# Side-chain replacements in an antibody Fv against an Enterococcus YopX protein

The target is a YopX protein domain-containing protein from Enterococcus.

Target sequence: MNKPKFRAWDKINQKMYQVSSIHIEDEYMYLFDKNIYEGEFTRKNEDVILMQYTGLKDDSEEQFEIYEKSIVKVVDNQGDYFIGVVEYFADENYPAFDIHAKYYKGWYFESNVLSEAKQNDTLSIYVIGDIYTTPELLSGVE

Starting heavy and light chains, each numbered sequentially: VH: EVQLVQSGPELKKPGASVKVSCKASGYIFSVFNINWVRQAPGQGLEWMGWIDAFLGKITYADDFKGRFVFSLDTSVSTAYLQISSLKAEDTAVYYCERIANDSNWGQGTLVTVSS VL: DIQVTQSPSSLSASVGDRVTITCITSTDIYKKLNWYQQKPGKVPKLLISGASYLEPGVPSRFSGSGSGTDFTLTISSLQPEDVATYYCLQKYNRQWTFGQGTKVEIK

Folding the sequences together gives this model.
Amino acid sequence: MNKPKFRAWDKINQKMYQVSSIHIEDEYMYLFDKNIYEGEFTRKNEDVILMQYTGLKDDSEEQFEIYEKSIVKVVDNQGDYFIGVVEYFADENYPAFDIHAKYYKGWYFESNVLSEAKQNDTLSIYVIGDIYTTPELLSGVE
Amino acid sequence: EVQLVQSGPELKKPGASVKVSCKASGYIFSVFNINWVRQAPGQGLEWMGWIDAFLGKITYADDFKGRFVFSLDTSVSTAYLQISSLKAEDTAVYYCERIANDSNWGQGTLVTVSS
Amino acid sequence: DIQVTQSPSSLSASVGDRVTITCITSTDIYKKLNWYQQKPGKVPKLLISGASYLEPGVPSRFSGSGSGTDFTLTISSLQPEDVATYYCLQKYNRQWTFGQGTKVEIK
């Protein structure tokens, strides 16, 4: 059972919000803000960057949700790790959430990094931020 | 720009203690590991272990269990190496290294132990 | 404990020569091997990760190869600025080990 879920980076407020609704024909959406009394406000599609939930949670005790553009730390059981960005690869005719190979040079993955990180007992994956809220996490990573 | 700036050289007597600092800048300190590496004068590199502030884990190389303690102060983005009960054979340059997708080294801290 | 035997301990070569440095491990390390360069009076610098991945900014005359227990760093055409001590680091089993180092000089 797949329940689509989204967050959006609001370019105007420079803040990440959960998405309440998407109005496809009229090209706007409602964003959730717990600090206002209706809980929602509107944004045009052009004023946000929309990000989809992958359906996967990280391996922390909190079990943070992994979204498009999440920055993750992937740790093996040998004391090694890499930091990468979760992306959706439809532009390359690969309709999946994954991590670009530039982030895990010298590592071997058979197909999908997110899938292997969740299925392989020797790997753990942790959400540490995202490219909009915490772009500085990528300093010295690329 | 990622930088690791270490504390200055130390001259100590046997039996004393020393604490080497490694101040990081240019990245988010709390999510990257810090390696410690020793190099005695005229000798090769020795891996001492690493500390991971994000997972709360420390690994010491077997030869460095005991008198060598790694710690962090994330509020000032600084890693520490403390050496107790100093011996003459502890005389070396001590490096911190941030290793992730790339590698950045501190400039090294010379610790000299002599009577 | 995984033993690492790096050879030779030193070498002298002419500018333009091909230089080969080896690391042999006591057990398979699944390409968990880095190569470092330390020029005289300088801090170490990572050249190669994962046995064969050349780090950004490292000249293309450097290459790494090998798998299992046998690993090689090659400098295809030695340059004067390549005078340094080179170290491998095995990163398997949570007890990581540097090789003893190889001092490279120009003759």

All structures and binding effects described here come from computer prediction, not from experiment.

1. The first mutant combines heavy N33E and A100F and is predicted to be very harmful. Originally, heavy N33 in CDR-H1 hydrogen-bonds to target K73 and Y81, while heavy A100 in CDR-H3 rests against that tyrosine. The mutant has no reliable binding pose. Added charge or bulk beside target Y81 could be responsible.

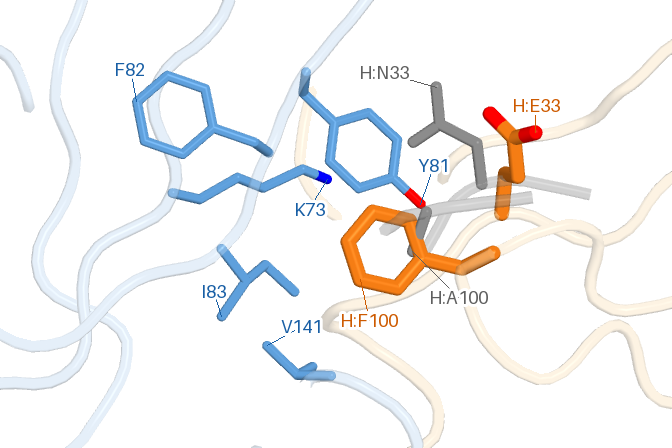
Heavy N33E and A100F near target K73, Y81 and F82, with old side chains gray, new ones orange and target residues blue. In every panel, a dashed line is a polar contact in that particular model; a bond that most other predictions lack is treated as absent in the text.

2. Heavy I28T and I99F, together with light G50L and N93S, are predicted to be helpful. Heavy F99 keeps its backbone hydrogen bond to target Y81 and adds packing, while light L50 in CDR-L2 covers target G106 and W107. These gains may outweigh several losses, including heavy 28's packing on target E136 and light 93's bond to target Q78. All four replacements enter the current lead.

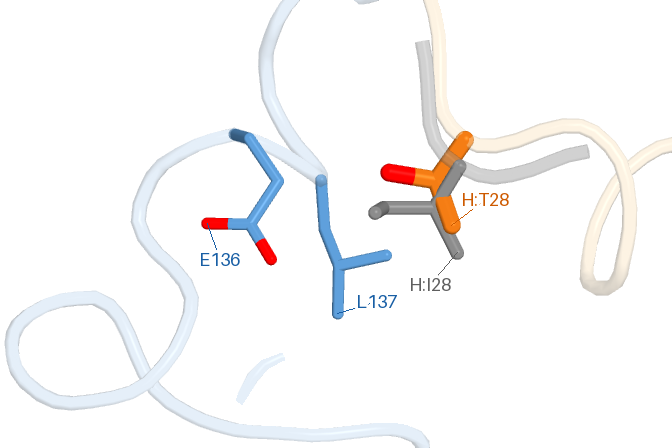
Heavy I28T beside target E136 and L137.

3. Pairing heavy G26T with N33F is predicted to be strongly harmful, and the model finds no convincing complex. Heavy G26 only grazes target S139, so the likelier cause is the loss of heavy N33: a phenyl ring cannot accept a hydrogen bond from target K73 as an amide does.

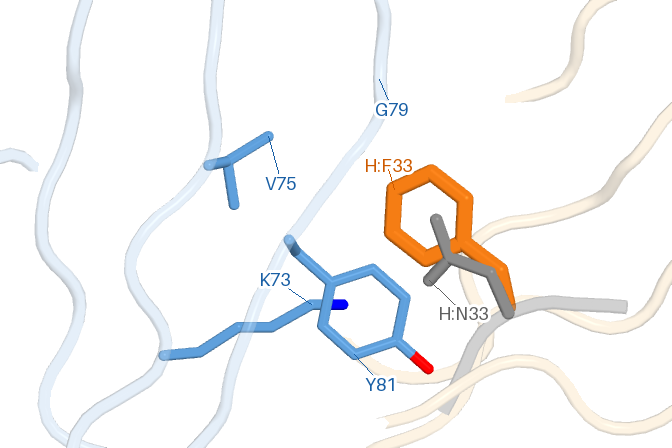
Heavy N33F among target K73, V75, G79 and Y81.

4. Heavy D102S with light R94L is predicted to be helpful. In CDR-L3, light L94 packs against target Q78, where the arginine made a backbone hydrogen bond. Heavy 102 stays peripheral, and heavy V31 gains contact with target I83. Closer packing may explain the benefit, and the current lead takes both replacements.

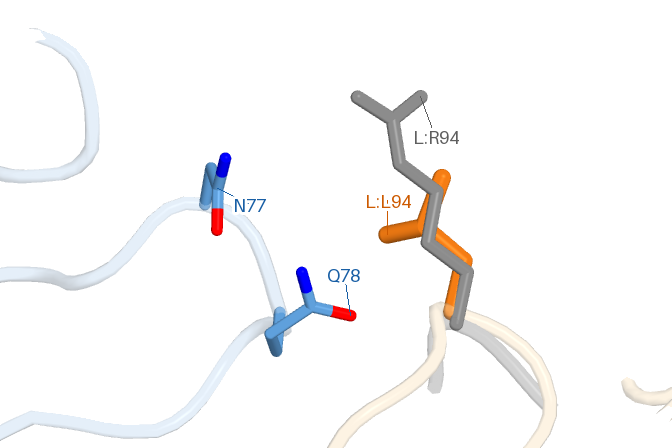
Light R94L beside target N77 and Q78.

5. The prediction for heavy F99E with light K91Y is very harmful. Glutamate keeps the backbone bond to target Y81 but loses the ring's packing. Light Y91 still touches target D80 but cannot form the lysine's salt bridge. New salt bridges elsewhere apparently fail to compensate.

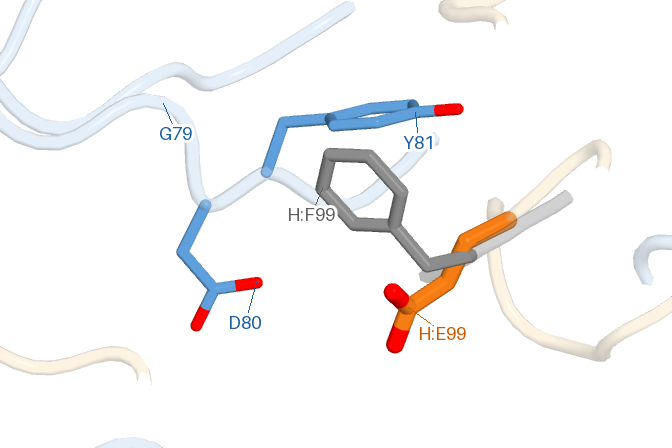
Heavy F99E near target G79, D80 and Y81.

6. A mutant carrying heavy V31W, F32T and F54Y plus light S93Q is predicted to be severely harmful. In the current lead, heavy V31 and F32 in CDR-H1 and F54 in CDR-H2 cover a largely hydrophobic surface of target Y81, I83, Y126, I128, L137 and V141. The mutant has no dependable pose, perhaps because that fit is spoiled, but no single replacement can be blamed.

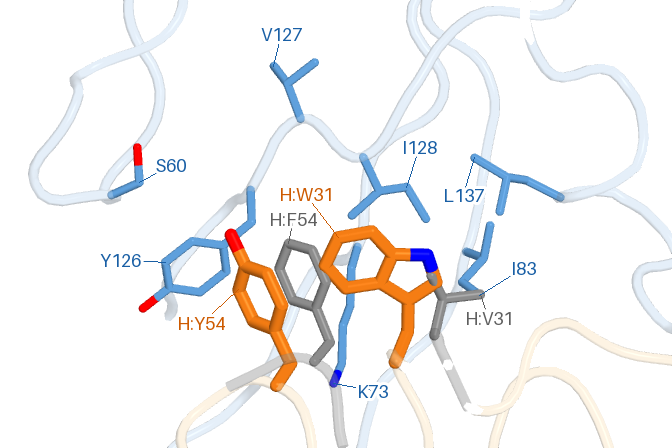
Heavy V31W and F54Y near target K73, I83, Y126, I128 and L137.

7. Heavy N101G and light L50G together are predicted to be very harmful. Heavy N101 in CDR-H3 packs against target F82, I83 and V141 and hydrogen-bonds to the backbone of target I83, Y103 and V141. Glycine gives up this network, which is probably the main cost, although light 50 also loses its packing on target G106 and W107.

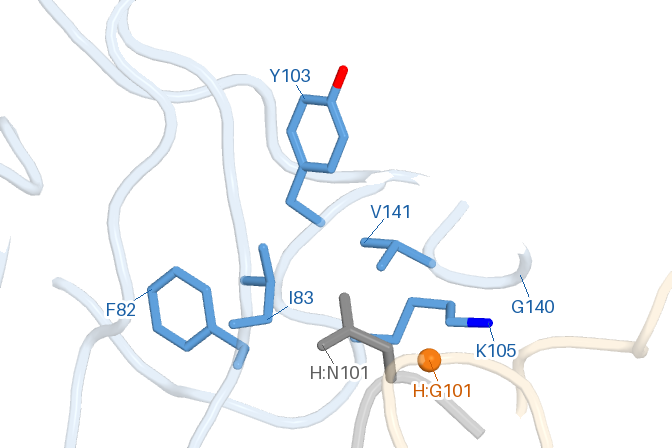
Heavy N101G among target F82, I83, Y103 and V141.

8. Combining heavy A100D with light S93R is predicted to be highly harmful. The aspartate adds hydrogen bonds to the backbone of target Y81 and F82, and light R93 gains one to target Q78. However, heavy D100 puts a negative charge near target D80, where alanine was neutral. Repulsion may cost more than the new bonds return.

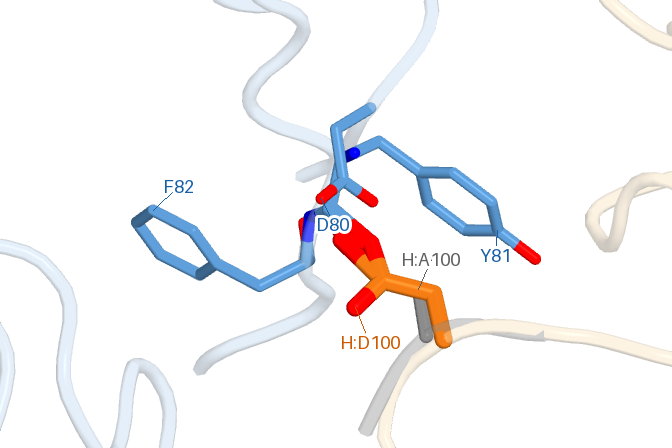
Heavy A100D beside target D80, Y81 and F82.

9. Heavy G26F with R98L is predicted to be very harmful. Leucine cannot replace the hydrogen bond from heavy R98 to the backbone of target G140, and neither new side chain holds a lasting contact. Heavy T28, V31 and F32 also lose interactions, suggesting that CDR-H1 is disturbed.

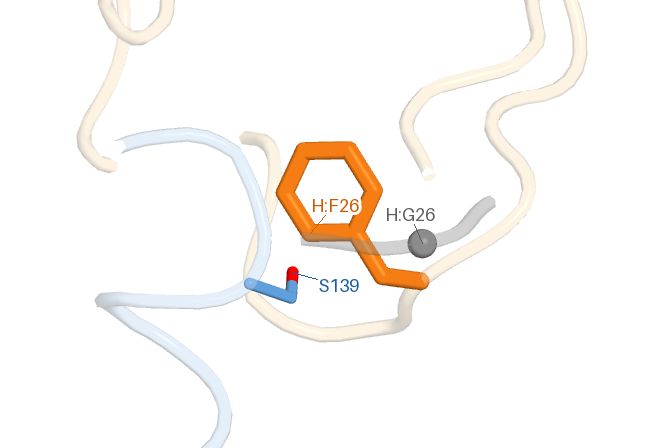
Heavy G26F near target S139, with the old binder overlaid on the new pose.

10. The mutant with heavy T28N and S102D is predicted to be harmful. In the current lead, heavy T28 in CDR-H1 hydrogen-bonds to the backbone of target E136, in a helix. Asparagine loses that bond while still touching target L137. Heavy 102 makes little contact either way, but its restored charge may contribute.

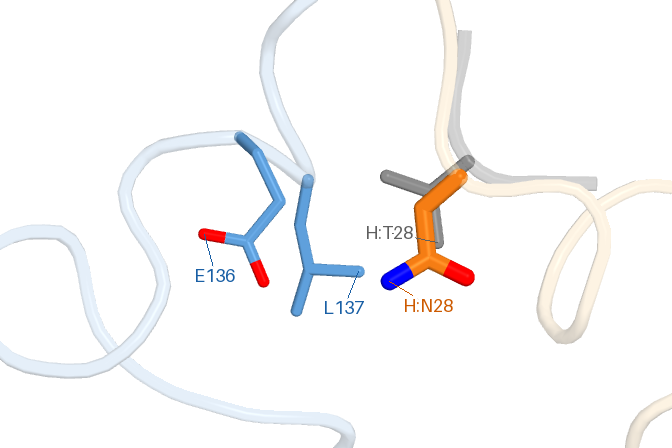
Heavy T28N beside target E136 and L137.

11. For heavy N33G with light S93R, the predicted effect is severely harmful, leaving no credible pose. Glycine removes the amide that meets target K73. Acidic, aromatic and minimal residues at heavy 33 have now all fared badly, which suggests a need for asparagine, though each came with another replacement.

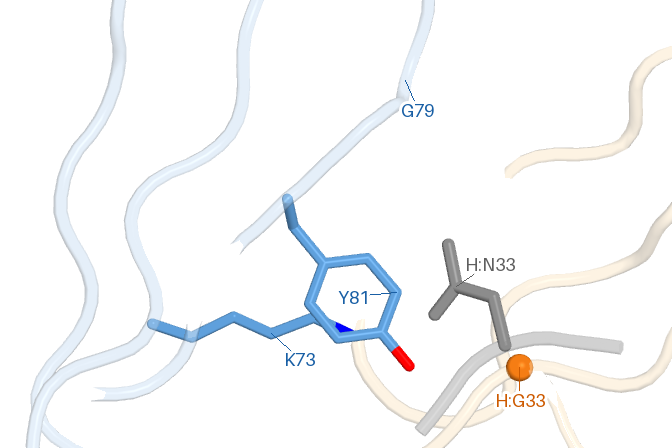
Heavy N33G near target K73, G79 and Y81.

12. Heavy F99I with light L50Y is predicted to be harmful. Light Y50 covers target G106 and W107 as leucine did, but heavy I99 loses the packing on target Y81, and heavy N101 loses its packing on target F82 and I83. As with glutamate at heavy 99, the missing ring is a plausible cause.

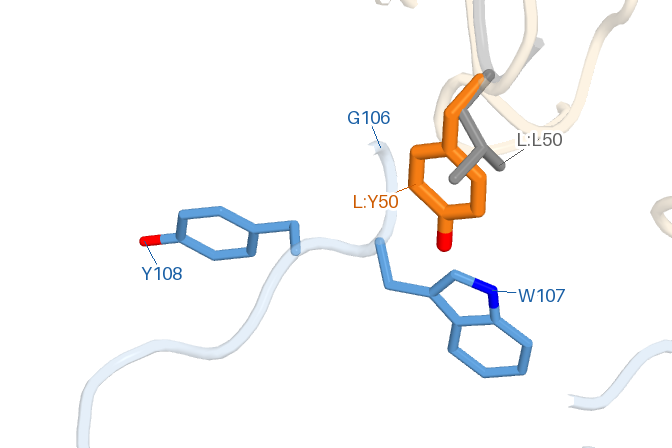
Light L50Y near target G106, W107 and Y108.

13. Heavy V31D alongside light Y92N is predicted to be strongly harmful, and the binding pose becomes uncertain. Heavy V31 sits against target I83, I128 and L137, where burying a carboxylate would probably be costly. Light Y92 bonds to target Q78 through its backbone, so the effect of replacing its side chain is less clear.

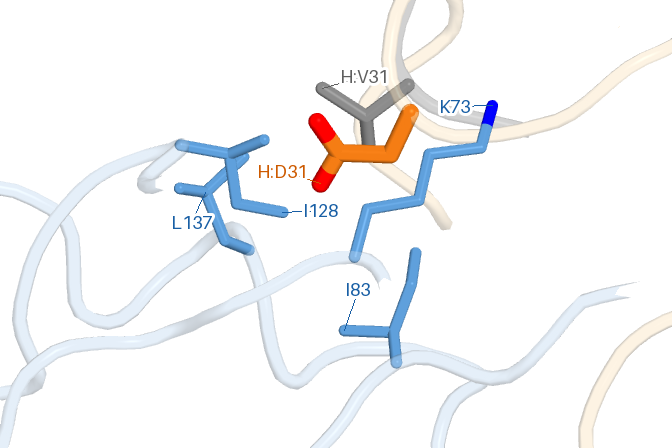
Heavy V31D near target K73, I83, I128 and L137, with the mutant overlaid on the earlier pose.

14. Together, heavy F32T and N101E are predicted to be very harmful, with no trustworthy complex. Threonine offers much less surface than heavy F32 presents to target Y81, I83 and V141. Glutamate is longer than heavy N101 and cannot donate its side-chain hydrogen bonds to the target backbone. Either change could be responsible.

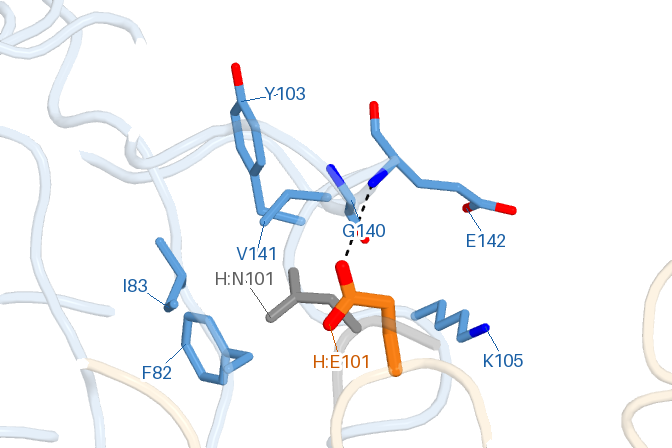
Heavy N101E among target F82, I83, Y103, V141 and E142.

15. Heavy F54Y and R98T, combined with light Y53Q and S93L, are predicted to be highly harmful. No reliable pose emerges. The replacements alter the ring against target Y126 and I128, remove the arginine that reaches target G140, and remove the light-chain ring against target K105 and G106. Their separate effects cannot be resolved.

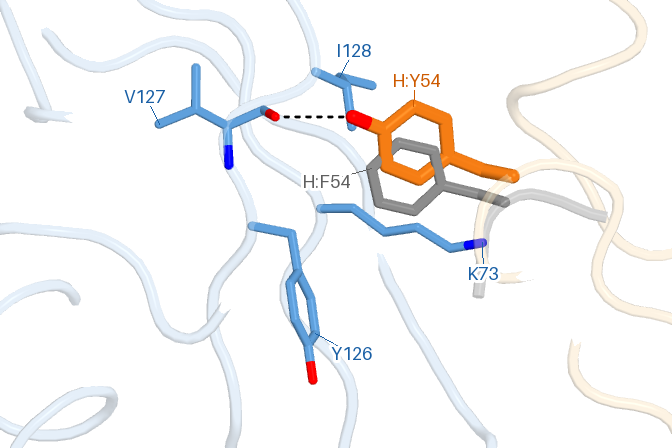
Heavy F54Y near target K73, Y126 and I128.

16. Heavy A100G with light L50G is predicted to be helpful. Heavy G100 gives up most of its contact with target Y81. Light G50 trades packing for a backbone hydrogen bond to target Y108, which light K31 and S52 now also engage. Removing the leucine may let the light chain approach this loop, though the pair is not separated. Light L50G also appears in mutant 7, which strengthens the case against heavy N101G there. Both replacements join the current lead.

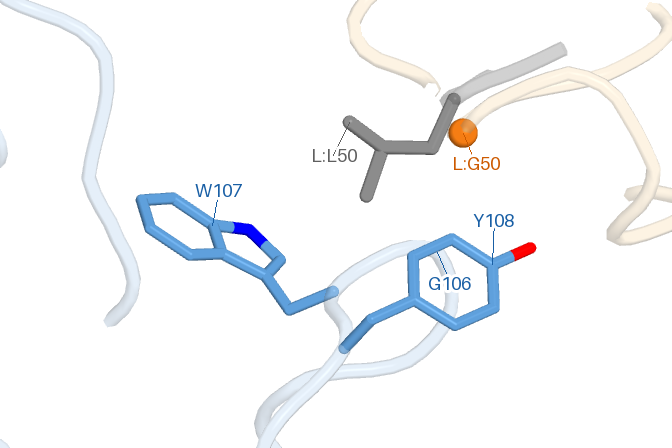
Light L50G near target G106, W107 and Y108.

Mutant 16 is the best design overall and is predicted to bind far better than the starting Fv, with a confidently modelled interface. It carries heavy I28T, I99F, A100G and D102S and light N93S and R94L, while light 50 returns to glycine.

Final sequences: VH: EVQLVQSGPELKKPGASVKVSCKASGYTFSVFNINWVRQAPGQGLEWMGWIDAFLGKITYADDFKGRFVFSLDTSVSTAYLQISSLKAEDTAVYYCERFGNSSNWGQGTLVTVSS VL: DIQVTQSPSSLSASVGDRVTITCITSTDIYKKLNWYQQKPGKVPKLLISGASYLEPGVPSRFSGSGSGTDFTLTISSLQPEDVATYYCLQKYSLQWTFGQGTKVEIK

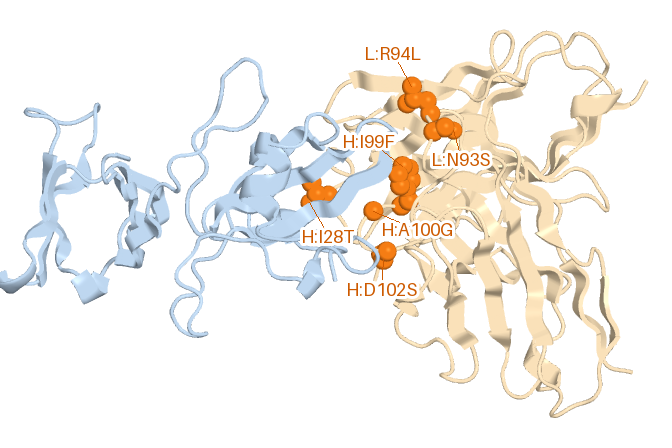
The final complex, with the target pale blue, the binder pale orange and side chains that differ from the start as orange spheres.

The predictions favor a binder centered on the target strand containing Y81. Phenylalanines at heavy 32 and 99 pack against this tyrosine, and heavy 100 is best kept small and uncharged. Heavy V31, F54 and L55 supply nonpolar cover for the neighboring strands and target L137.

The favored polar contacts are heavy N33 and D52 with target K73, and heavy N101, T28 and R98 with the target backbone. Light K32 and K91 complement target D76 and D80. Light L94 and W96 fit the target's Q78–D80 segment, while light G50, K31 and S52 meet target Y108.

Because every mutant changes several residues, individual preferences remain inferences. Even so, the predictions argue against replacing heavy N33 or N101, removing the rings beside target Y81, or placing acidic side chains near target D80 or on the hydrophobic patch.